# Mutating a minibinder against an NAD-dependent epimerase/dehydratase

The target is an NAD-dependent epimerase/dehydratase from Pseudomonadota.

Target sequence: MPGTIYNYGADAFPVLHEDAPQHPRTRKGAIRVELERRLQAAGAQGVRTIVVRAGDFFGPRAGNNWFSLGLVKPGRPVSAISLPGRRGVGHQWSYLPDVACAMVALIERRDTLEAFARFHLGGHWDADGTQLAQAVCRVAQRHGLRPVLRRFPWWLVWAASPFVATLRELLEMRYLWRVPIRMDNARVTAVLGREPLTPLDTAVEATLAGLGCLR

Starting binder: MDEIYKKALKLLDKVNPDEGIVAPYKKDGEINVRDFSINPFMTDEEMFDLVDDVIEKAKNGEDYDF

All structures and outcomes here are computed rather than measured, so real binding may differ.

## N32W+R34L

Binder residues N32 and R34 sit in the second strand, and neither keeps steady contact with the target. Replacing both is predicted to help binding greatly, so this candidate becomes the reference, the design that later candidates are built on and compared with.

The binder shifts position. W32 lies against target R48, T49, I50, I107 and R110, while L34 meets target M103 and I107. Covering this partly greasy surface with nonpolar side chains probably explains the gain, though the two mutations' shares cannot be separated here.

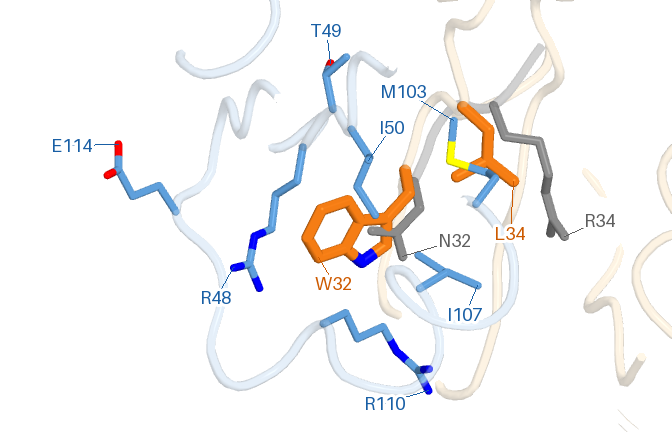
N32W+R34L near target I50, M103, I107 and R110, with old side chains in gray, new ones in orange and target residues in blue. Throughout, dashed lines are the polar contacts of just the one model drawn; a bond that most other predictions lack is treated as absent in the text.

## L12E+D18L

In the binder's first helix, L12 touches target P97 and A100 and makes a backbone hydrogen bond to R61. The binder's loop residue D18 hydrogen-bonds to the backbone of target G63 and N64. This candidate is expected to bind far more loosely and is dropped.

No reliable bound structure emerges. Either mutation could be responsible: glutamate brings charge to a nonpolar patch, and leucine's side chain cannot form hydrogen bonds.

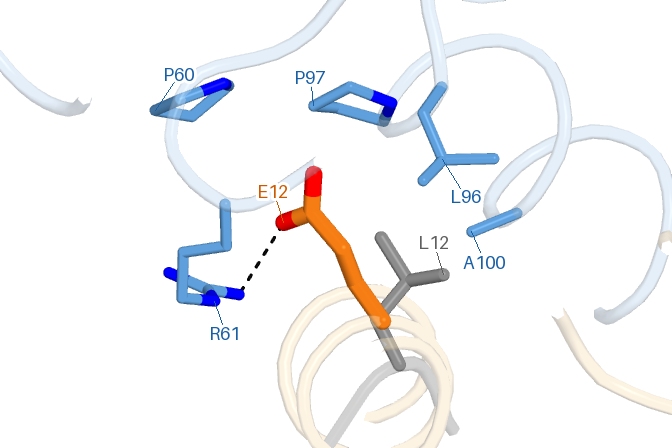
L12E beside target R61, L96, P97 and A100.

## A8V

A8, also in the binder's first helix, rests against target A100 and C101. Versus the reference, A8V has far worse predicted binding, so alanine stays.

The variant cannot be placed on the target with confidence. Branched valine likely needs more room than this close contact allows, and it is also less comfortable in a helix.

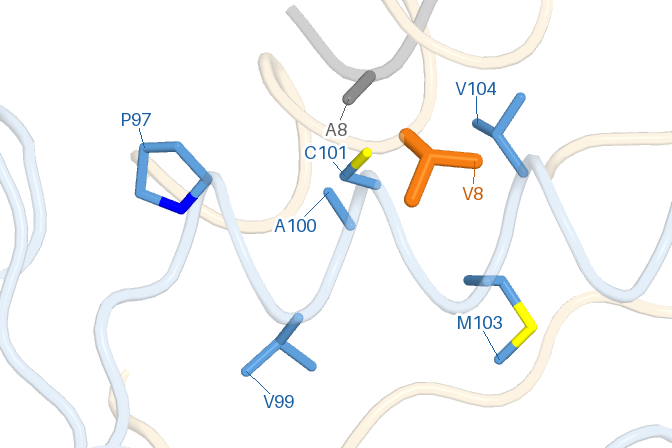
A8V laid onto the reference pose, near target A100, C101 and V104.

## I4F+L11Y

Along the same binder helix, I4 contacts target C101 and V104, and L11 contacts target M103. With both made aromatic, modelled affinity falls steeply, and the pair is discarded.

F4 keeps the old contacts and adds target A105 and E108, whereas Y11 only grazes target A100 and M103. A poorly fitting tyrosine may be the problem, but neither mutation is tested alone.

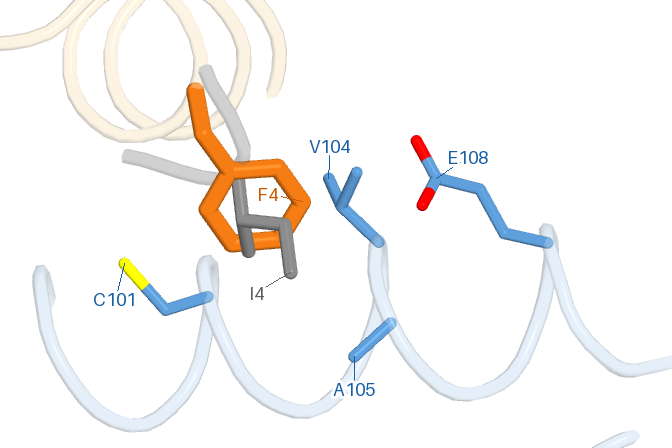
I4F beside target C101, V104, A105 and E108.

## V15A

The binder's loop residue V15 makes a backbone hydrogen bond to target R61. Compared with the reference, V15A is computed to bind worse and is not kept.

A15 has no lasting target contact, and binder I21 loses touch with target F57. Alanine has the same backbone groups as valine, so the effect is presumably indirect: the larger side chain may help hold the loop in shape.

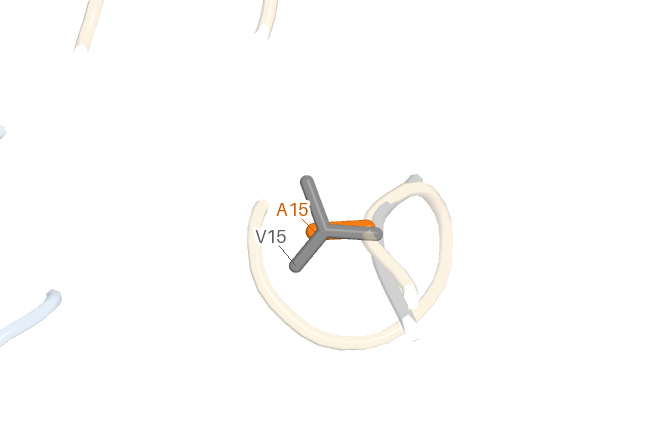
V15A, with no target residue close enough to draw.

## I31V+W32K

In the binder's second strand, I31 touches target V47 and pairs backbones with target R48, while W32 covers the patch around target I50 and I107. Mutating both seems, in the prediction, to hurt binding badly. The reference stands.

The pose moves, and neither new residue holds on to the target. Losing the broad tryptophan ring is a plausible cause, although the shorter valine may contribute.

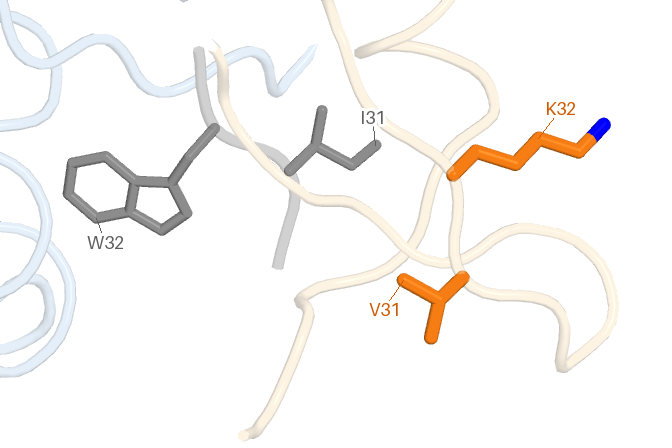
I31V+W32K, with the old binder laid onto the new pose and no target residue close enough to draw.

## D13L

D13, in the binder's first helix, forms a salt bridge with target R61. The D13L candidate is predicted to hold the target far more loosely and is set aside.

Its bound position is uncertain. Leucine cannot pair with arginine's charge, which may matter in this reference, and a greasy side chain may also suit this polar spot poorly.

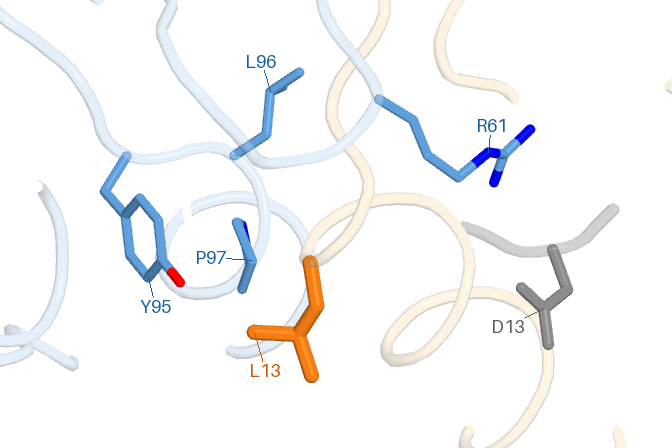
D13L laid onto the reference pose, near target R61, Y95, L96 and P97.

## W32K

Here binder W32 changes alone, from a position against target R48, T49, I50, I107 and R110. Relative to the reference, W32K is expected to bind far worse, so tryptophan remains.

The prediction settles on no dependable complex, showing that W32K does harm even without I31V. Lysine lacks the flat aromatic surface, and the two target arginines probably repel its positive charge.

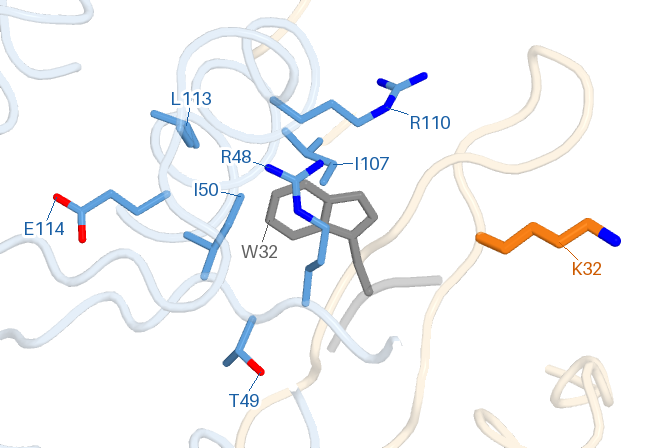
W32K laid onto the reference pose, near target R48, I50, I107 and R110.

## L11I+P17A

Binder L11 touches target M103 from the first helix, and the loop residue P17 sits against target R61, A62 and L96. When both change, predicted affinity drops sharply. Neither mutation is carried forward.

I11 meets target V104 instead, and A17 retains only target A62. Neighbouring binder residue D18 also loses its hydrogen bond to target N64. A looser loop, an altered helix fit or both could account for the decline.

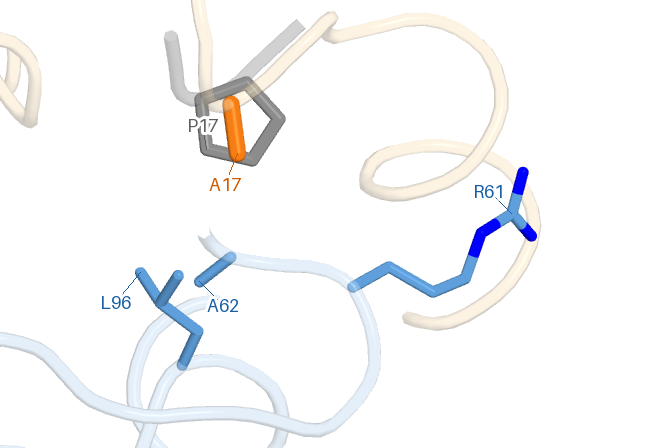
P17A beside target R61, A62 and L96.

## S37G

S37, in the binder's second strand, hydrogen-bonds to the backbone of target G3 and touches target F57. Set against the reference, S37G has better computed binding and becomes the new reference.

G37 only brushes target P2, T4, R32 and F57, so its own contacts do not explain the gain. However, binder P40 acquires a backbone hydrogen bond to target K28. Glycine's flexibility may let the following loop settle more favorably.

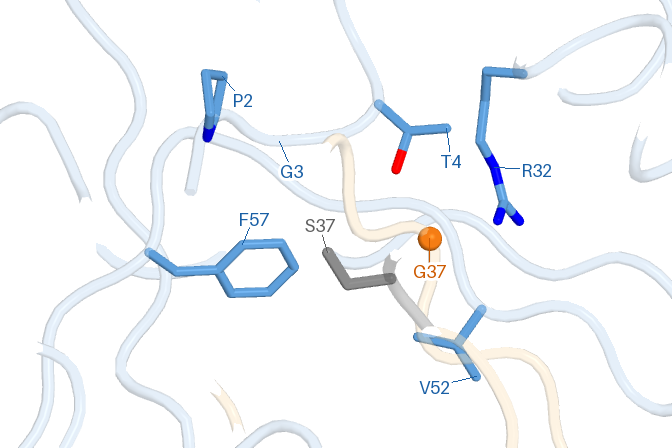
S37G among target P2, G3, T4, R32 and F57.

## L11A+L34H

Binder L11, in the first helix, and L34, in the second strand, both touch target M103, and L34 also reaches target I50 and I107. This pair of mutations is predicted to hurt binding severely and is rejected.

No trustworthy binding pose results. Shrinking one leucine and making the other more polar probably undermines a shared hydrophobic cluster, though either change could dominate.

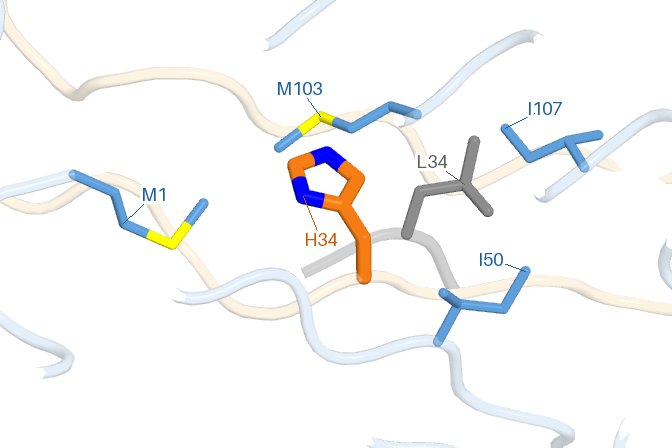
L34H beside target M1, I50, M103 and I107.

## F36A+F66I

F36, in the binder's second strand, contacts target V99, A100 and M103. F66, at the binder's C-terminus, contacts target V104 and I107. This candidate is modelled to bind far more tightly and takes over as the reference.

A36 still touches target M103 and gains a backbone hydrogen bond to target T4, while I66 just skims target V104. Binder L11 now reaches target A100, and binder I21 reaches target M1 and M103, although D13 loses its salt bridge to target R61. Removing bulk may let the surrounding residues fit better, but the credit belongs to the pair.

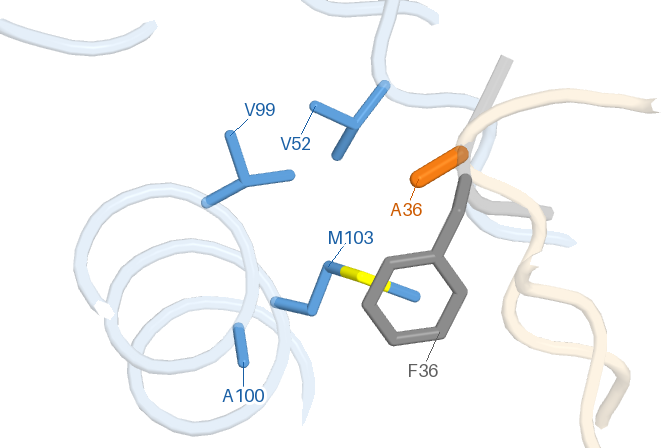
F36A beside target V52, V99, A100 and M103.

## Y5Q+V33A

Binder Y5 touches target C101 from the first helix. In the second strand, V33 touches target L39 and pairs backbones with target R48 and I50. With both mutations, predicted affinity is roughly preserved, and the reference is unchanged.

Q5 scarcely reaches target C101. A33 loses the side-chain contact but keeps the strand pairing, which suggests that the backbone matters most at this position.

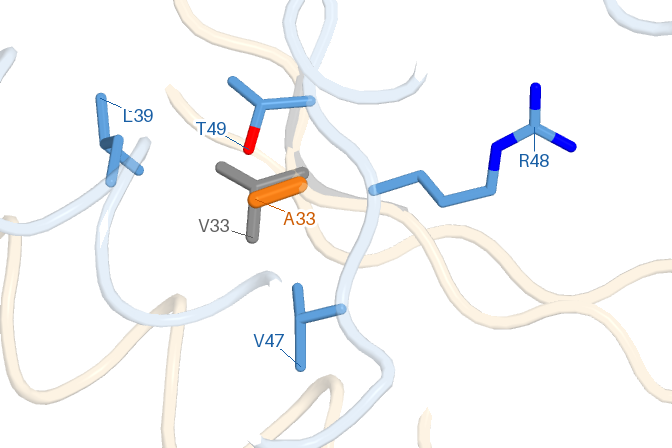
V33A beside target L39, V47, R48 and T49.

## P17Q

In the current reference, the binder's loop residue P17 touches only target A62. The computed binding of P17Q is about equivalent, so proline is retained.

Q17 contacts target R61 and L96, and binder D13 regains its salt bridge. Meanwhile, binder L12 and D18 lose hydrogen bonds to target R61 and N64, respectively. The gains and losses may simply cancel.

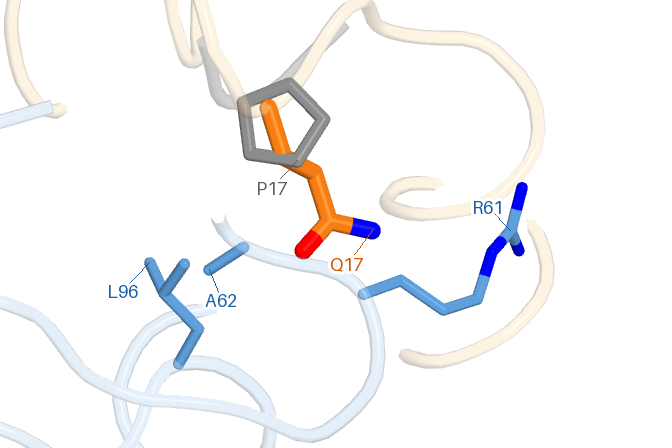
P17Q beside target R61, A62 and L96.

## W32K+F41N

Binder W32 still occupies its patch between target R48 and R110, while the loop residue F41 lies against target P2, E169 and L170. Replacing both is expected to damage binding heavily, and the candidate is dropped.

Neither new residue keeps steady contact, and the binder moves so that its Y25 pairs backbones with target R48. W32K alone is harmful in an earlier reference and could explain this result, leaving the effect of F41N unknown.

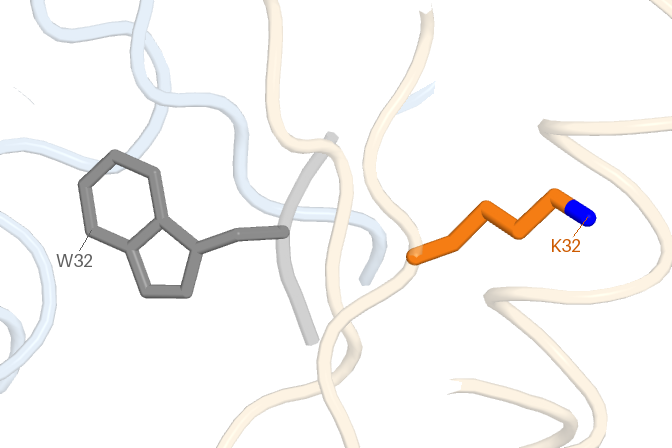
W32K, with the old binder laid onto the new pose and no target residue close enough to draw.

## N32W+R34L+F36A+S37G+F66I

The best design overall combines these mutations. It is predicted to bind far better than the start, with a confidently modelled interface.

Final binder: MDEIYKKALKLLDKVNPDEGIVAPYKKDGEIWVLDAGINPFMTDEEMFDLVDDVIEKAKNGEDYDI

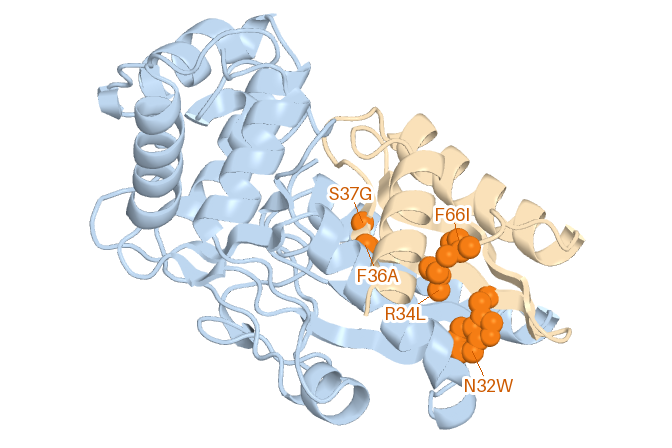
The whole final complex, with the target in pale blue, the binder in pale orange and side chains that differ from the start as orange spheres.

## What this target wants from a binder

The predictions favor a binder strand that pairs with the backbone of target R48, I50 and V52 and covers the nearby nonpolar surface. Tryptophan at binder position 32 has the clearest support, accompanied by leucine at 34. Further along, small residues are preferred: glycine at 37 and, together with isoleucine at 66, alanine at 36.

In the binder's first helix and following loop, they favor small A8 over valine, charged D13 over leucine and V15 over alanine. Paired mutations give less direct support for aliphatic I4, L11 and L12 and hydrogen-bonding D18. The second helix, never mutated here, sets nonpolar M47, F48, V51 and I55 along target I31, L35 and L39, with binder D44 and D52 forming salt bridges to target R27 and R38.

The binder tolerates Y5Q+V33A and P17Q. The predictions argue most clearly against lysine at 32, extra bulk at 8 and leucine at 13, and more tentatively against polar replacements for the leucines at 12 and 34.